Biochemist: The target is profilin from Parachela: MSWQDYVNNNLLGTGTCTGAAIAGHDGNIWAEGGDIAGRVTQAELTKISNAFNDPSGFQADGVRIGGDRYIYLTSDGTVMRIKKGAGGAIIVKTGQAIILATYNDTIQPGQCSVVVEKLGDYLKSVGY

The starting minibinder is: SELLLESEEEILKMNFNELVQYMRRIMDRDIIRLLSLDAYDEVFNRFKREGKLEDEDPDDEEFAREYLRALKRAVIEYVEEERRR

Predicted structure:
Amino acid sequence: MSWQDYVNNNLLGTGTCTGAAIAGHDGNIWAEGGDIAGRVTQAELTKISNAFNDPSGFQADGVRIGGDRYIYLTSDGTVMRIKKGAGGAIIVKTGQAIILATYNDTIQPGQCSVVVEKLGDYLKSVGY
Amino acid sequence: SELLLESEEEILKMNFNELVQYMRRIMDRDIIRLLSLDAYDEVFNRFKREGKLEDEDPDDEEFAREYLRALKRAVIEYVEEERRR
């Protein structure tokens, strides 16, 4: 299964994510889709990856995805949660990857979170 | 653990990073998610009622400070309940 297949099938295809991307810890995008494709940048993803170790800058400045500003809520070292209005995003960091998924106001944050975390757990289990 | 539960005064002194790290020590992931989302929704809905949202995007420092205040209140309530158990 390709990285684009994970984005298309395991994230977007679930109906709980409106945009998605999978990248390395260096922010290099392996696959992307939905409402953030072509908009999210390596610089944004690198900043997010680094913030799992030190999120202090995100409280004041927010988190940028495709130039859109999100409010930083929490992270637990592997799952980061951010909000924009009734929508938001879930980011999971694995051994080698970052999984980012966005959701809109028709989707409950927990529904998106379950899907992203499940993919993250799977990738960790197979060495990513 | 229960032995690491902080007082209300200590929680109120925490900055955001300290509060998030504290939550990670005393709560599992599902509780952190619930409390964070509830705190966000409380402040977001209040700002909406007060006409403080621009394009439904609460992107200023006032919102961030109010979110931190609401989150601290939720954590204090959680700790109080844990002490009673």

Structural biologist: All the structures and effects we discuss are predictions from a structural model, unverified by measurement.

Biochemist: What does R29E do in the binder's third helix?

Structural biologist: The arginine lies against target V79 and forms a salt bridge with E117. With glutamate, predicted binding is essentially unchanged, so the starting design remains our template. The binder shifts, and its R33 loses a bridge to target E117. The glutamate pairs with target R81 but sits near the like-charged D76, so this mixed patch may accommodate either charge.

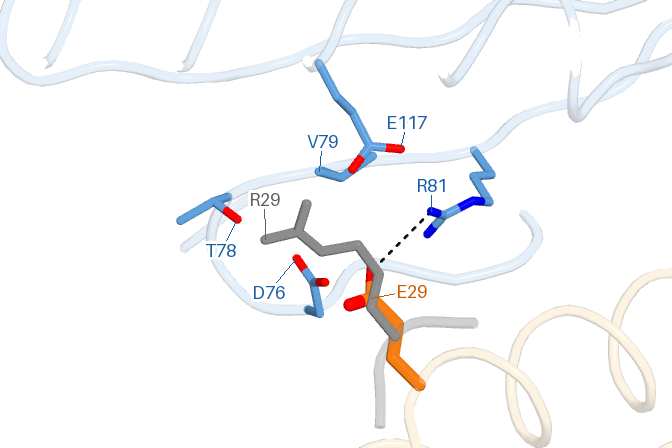
R29E near target D76, R81 and E117, with the old side chain gray, the new one orange and target residues blue. The close-ups each come from a single predicted structure, whose polar contacts are dashed; the text goes by what most predictions agree on, which may be fewer bonds.

Biochemist: And Y40K, further along that helix?

Structural biologist: The tyrosine rests on target L73 and K83 and hydrogen-bonds to the G85 backbone. This variant is less likely to bind, by the model. It cannot be placed reliably, but losing the ring and bringing a positive charge near target K83 could both contribute.

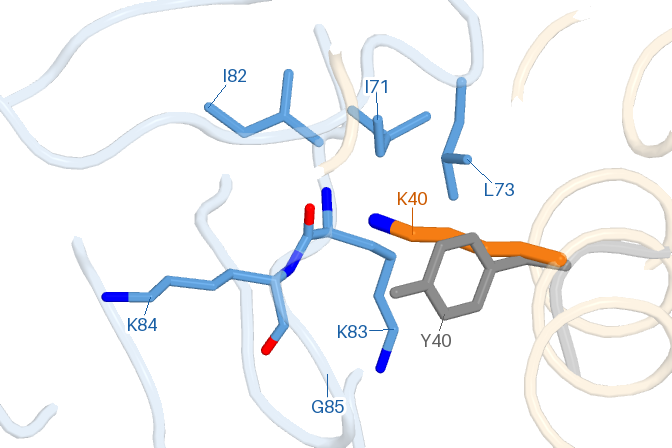
Y40K overlaid on the template's pose, beside target L73, K83 and G85.

Biochemist: What about S36I, E56Y and A64L together?

Structural biologist: Binder S36 grazes target L73 and T74, loop residue E56 grazes target G85, and binder A64 has no consistent partner. Predicted binding stays about level, and the edits are not kept. In a shifted pose, the isoleucine brushes target R81, the tyrosine meets R69 and the leucine meets L73. Binder Y67 stops packing against target L73, so gains and losses may cancel.

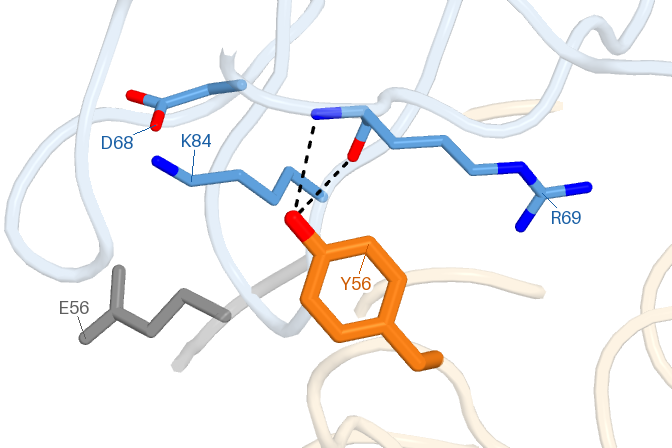
E56Y near target D68, R69 and K84, with the old binder overlaid on the new pose.

Biochemist: What happens with A64I alone?

Structural biologist: That alanine, in the fourth helix, makes no lasting contact with profilin. The variant is predicted to bind much more tightly and becomes the template. Isoleucine reaches target I71, probably extending the hydrophobic contact made by binder F63. Binder Y40 also gains packing against target G85, although binder R33 loses its bridge to target E117.

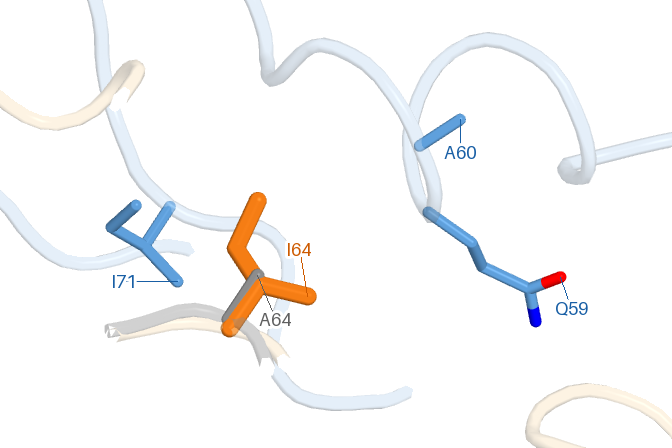
A64I with target Q59, A60 and I71.

Biochemist: How does R29L fare on that template?

Structural biologist: Here the arginine bridges to both target D76 and E117, close to R81. Leucine is expected to reduce affinity sharply. It touches target D76 but cannot pair with either acid, which likely explains the cost.

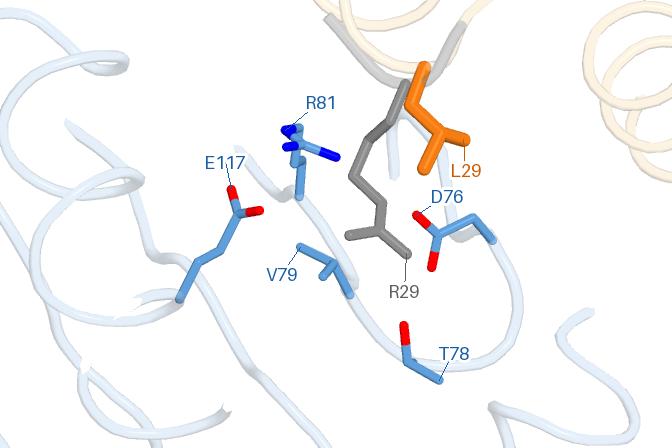
R29L among target D76, R81 and E117.

Biochemist: And a polar side chain there, R29Q?

Structural biologist: It replaces the same doubly bridged arginine, and predicted binding is again greatly reduced. Glutamine merely rests against target D76. Since glutamate found a salt bridge on the earlier template, this position seems to need a charge, with polarity alone insufficient.

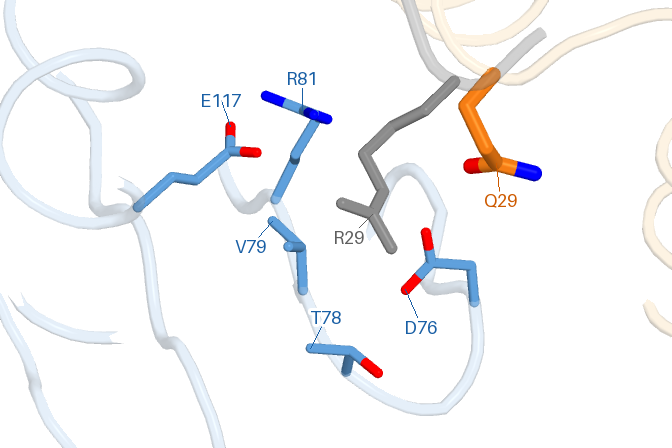
R29Q beside target D76, V79 and E117.

Biochemist: What does F16H do in the second helix?

Structural biologist: The phenylalanine lies against target Q59 and Y72. Histidine is predicted to destabilize the complex substantially. It keeps both contacts and adds a hydrogen bond to the target L73 backbone, but binder Y40 and I64 lose their packing with target I71. A larger, nonpolar ring may seat the binder better.

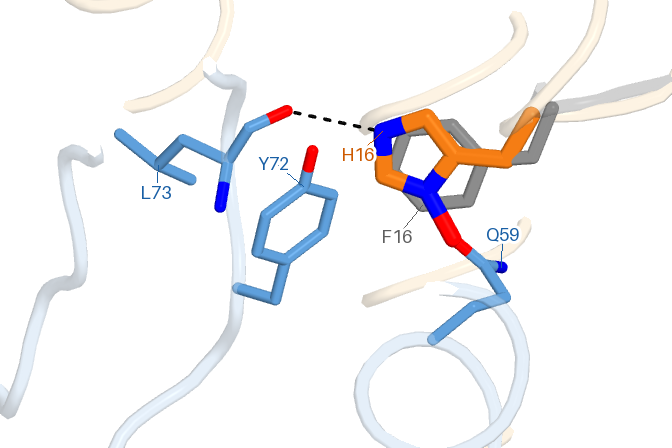
F16H with target Q59, Y72 and L73.

Biochemist: How about combining V20L, R33Q and E56Y?

Structural biologist: Binder V20 skims target Q59, Y72, T74 and S75. Binder R33 leans on target R81 despite their like charges, while binder E56 has no regular contact. The variant is predicted to bind far more weakly. Leucine packs against target Y72 and T74, glutamine hydrogen-bonds to R81, and tyrosine grazes I71 and G85. Binder Y67 loses its hydrogen bond to the target L73 backbone, which may matter, but no single edit can be blamed.

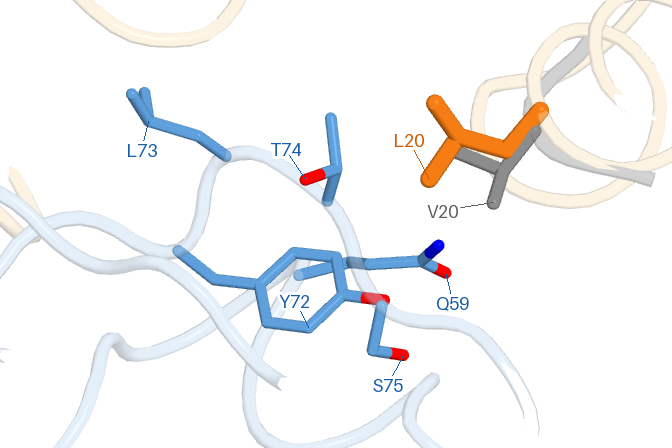
V20L near target Q59, Y72 and T74.

Biochemist: And R33W with F44Y and D59F?

Structural biologist: In the template, these binder residues touch target R81, G85 and, faintly, R69, respectively. Predicted binding is reduced. Tryptophan spreads over target T74, R81, P109, G110 and S113, tyrosine adds A86, and phenylalanine covers a patch including R69 and I71. That extra packing doesn't explain the result, though binder Y67 again loses its hydrogen bond.

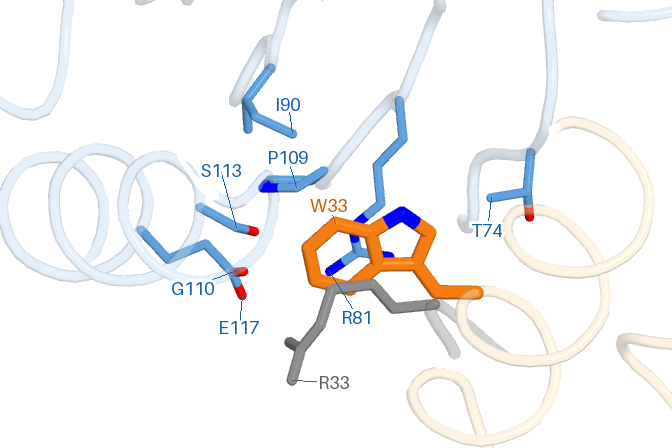
R33W among target T74, R81, P109 and S113.

Biochemist: What comes of S36A, D59A and F63Q?

Structural biologist: The serine sits against target T74, the aspartate brushes R69, and the phenylalanine rests on I71. Together the edits are expected to reduce affinity. Binder A59 gains packing and a backbone hydrogen bond with target R69, but binder A36 makes only glancing contact, and Q63 puts a polar group against target I71. Either could be costly, but their effects aren't separated.

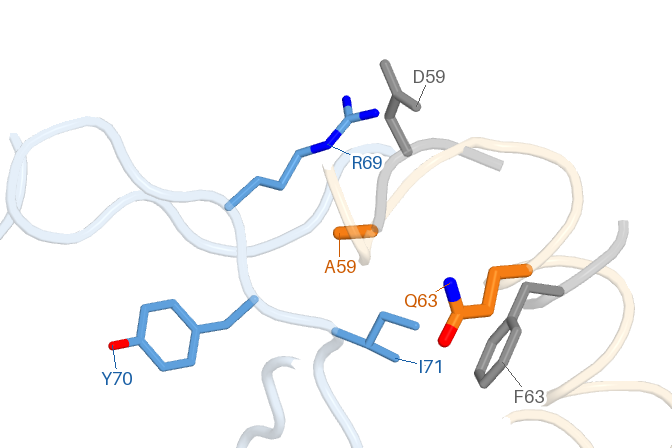
D59A and F63Q with target R69, Y70 and I71.

Biochemist: What about R24I, R33M and Y40S?

Structural biologist: The two arginines contact target D76 and R81, respectively, while the tyrosine spans target I71, L73, K83 and G85. By the model, this variant is much less likely to bind. No dependable arrangement emerges. Serine's small size is a plausible cause, though the other edits may contribute.

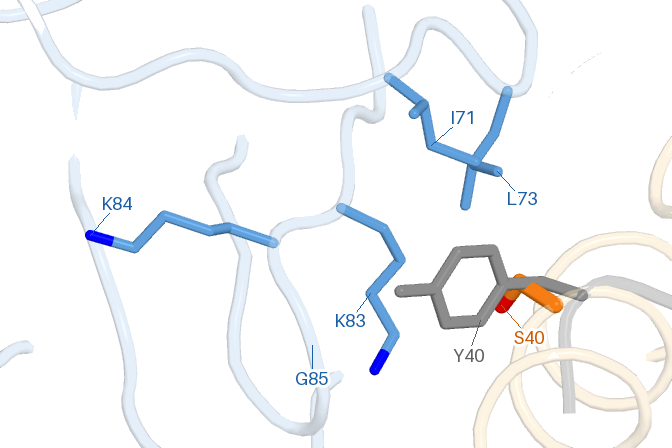
Y40S near target I71, L73, K83 and G85.

Biochemist: And Y40L by itself?

Structural biologist: It replaces that same ring and its hydrogen bond to the target G85 backbone. Predicted binding falls steeply. The binder adopts a different pose, with leucine against target R81 and P109. Hydrophobicity alone apparently cannot stand in for tyrosine's shape and hydroxyl.

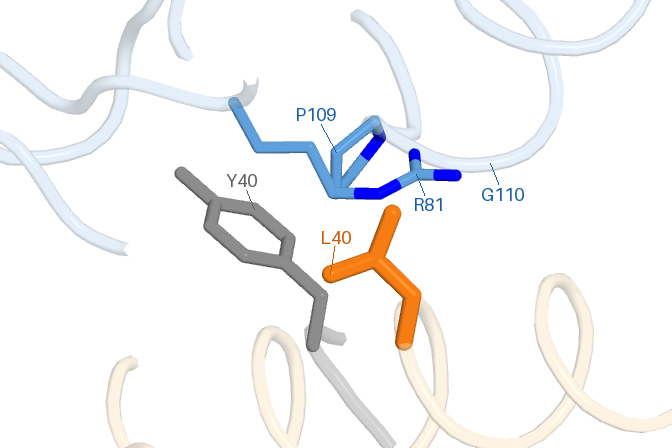
Y40L near target R81, P109 and G110, with the old binder overlaid on the new pose.

Biochemist: What does I64M change?

Structural biologist: The isoleucine nestles against target I71. With methionine, the binder is predicted to bind much more weakly. It still touches target I71, so the contacts offer no clear explanation. Perhaps a stiffer, branched side chain fits better than a flexible one.

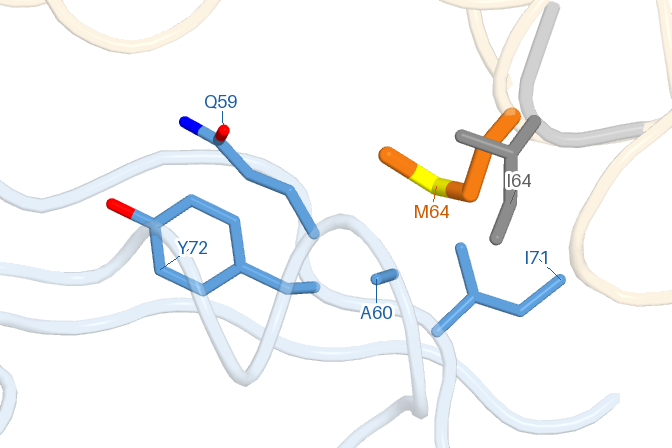
I64M beside target A60, I71 and Y72.

Biochemist: How does F16P turn out?

Structural biologist: The original ring covers target Q59 and Y72. Proline is expected to reduce affinity considerably. It only skims target Q59, the binder shifts, and its R29 loses the bridge to target E117. The missing ring probably matters, and proline may also disturb the helix.

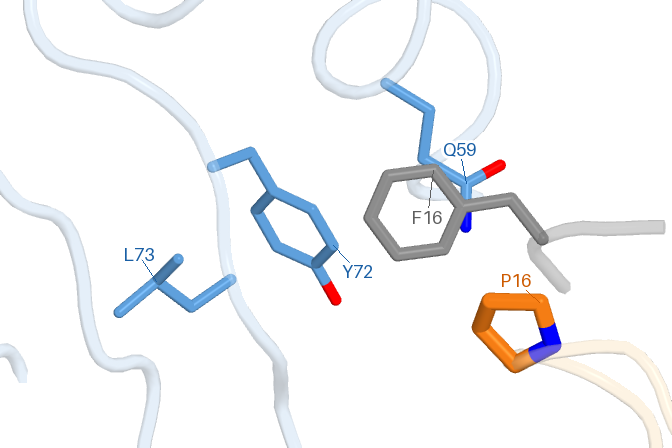
F16P with target Q59, Y72 and L73.

Biochemist: And F63A, in the fourth helix?

Structural biologist: This phenylalanine presses on target I71. The edit is predicted to destabilize the complex severely. Alanine finds no stable contact and the binder docks differently, suggesting that the ring helps set its orientation.

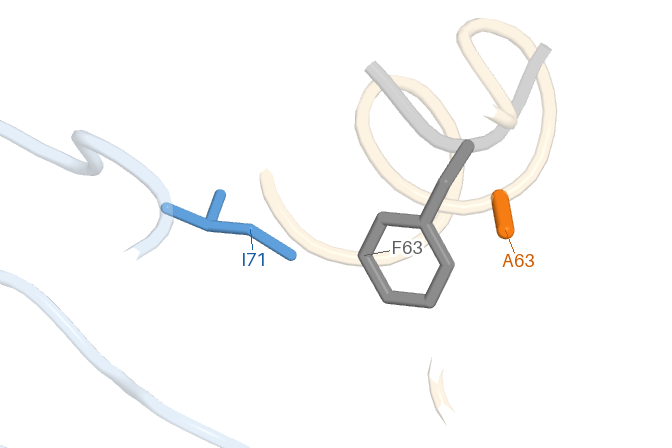
F63A beside target I71.

Biochemist: What about an acid, Y40D?

Structural biologist: The tyrosine's partners include target L73, G85 and the positively charged K83. Predicted binding is greatly reduced. Aspartate forms salt bridges with target R81 and K83, but the pose shifts and binder F16 leaves target Q59 and Y72. The charge pairs seemingly cannot repay the lost aromatic packing.

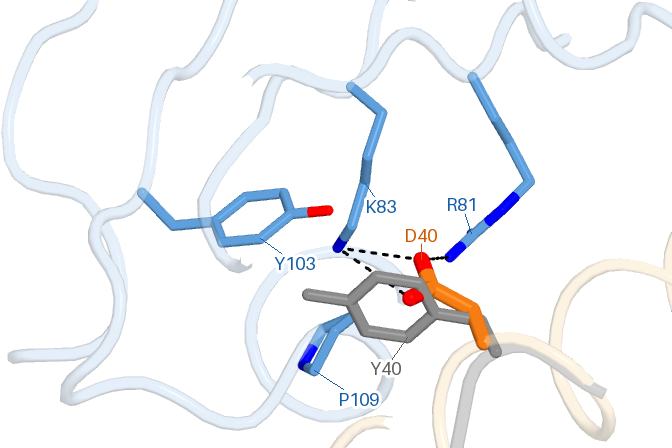
Y40D near target R81, K83 and P109, with the old binder overlaid on the new pose.

Biochemist: What do P58E, D59A and E61D do together?

Structural biologist: Binder loop residues P58 and D59 lightly touch target R69, and binder E61, in the fourth helix, has no consistent partner. Predicted binding is improved, and this variant becomes the template. Neither new loop residue holds a contact, binder D61 grazes target A60, and binder N17 gains a hydrogen bond to target Q59. The benefit may be indirect and cannot be assigned to one edit.

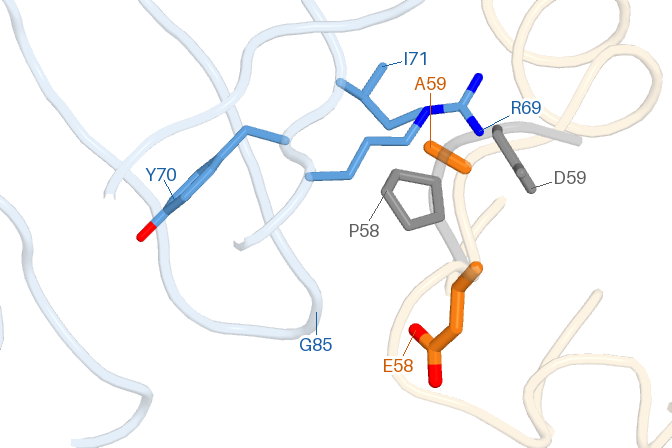
P58E and D59A near target R69, Y70 and I71.

Biochemist: How about L71F?

Structural biologist: The binder's L71, also in the fourth helix, doesn't engage profilin steadily. Phenylalanine is expected to reduce affinity sharply. It scarcely reaches target T74, while binder N17 loses its bond to target Q59 and binder R29 leaves target V79. The added bulk may disturb the binder's own packing.

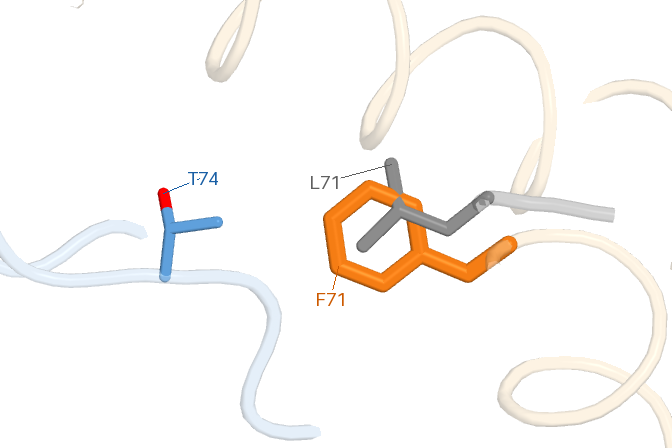
L71F beside target T74.

Biochemist: Which design comes out best overall?

Structural biologist: The one carrying A64I, P58E, D59A and E61D, which has a confidently modelled interface and is predicted to bind far more tightly than the start: SELLLESEEEILKMNFNELVQYMRRIMDRDIIRLLSLDAYDEVFNRFKREGKLEDEDEADDEFIREYLRALKRAVIEYVEEERRR

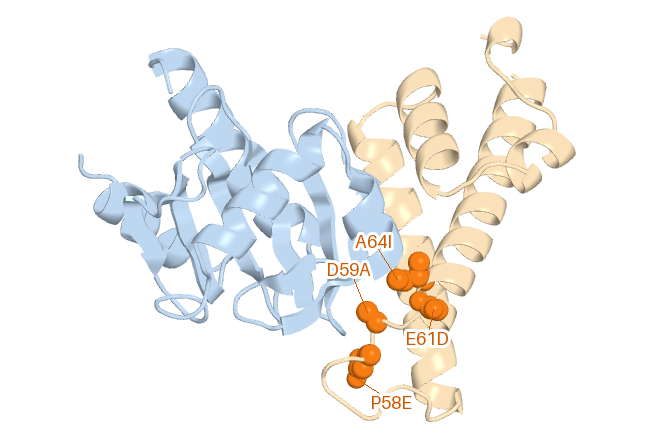
The final complex, with the target pale blue, the binder pale orange and side chains that differ from the start as orange spheres.

Biochemist: So what does this target want from a binder?

Structural biologist: The predictions favor hydrophobic and aromatic cover along target I71, Y72 and L73. That means phenylalanine at binder position 63 and isoleucine at 64 against target I71, and phenylalanine at binder position 16 against target Q59 and Y72. Binder tyrosines 40 and 67 combine packing with hydrogen bonds to the target backbone at G85 and L73, respectively. Binder position 29 does best with a charge, such as arginine bridging target D76 and E117.

They disfavor replacing the binder's rings at 16, 40 or 63, neutralizing 29, or introducing methionine at 64 or phenylalanine at 71. Extra contacts deserve caution too, since they bring no predicted gain in variants that lose these central interactions.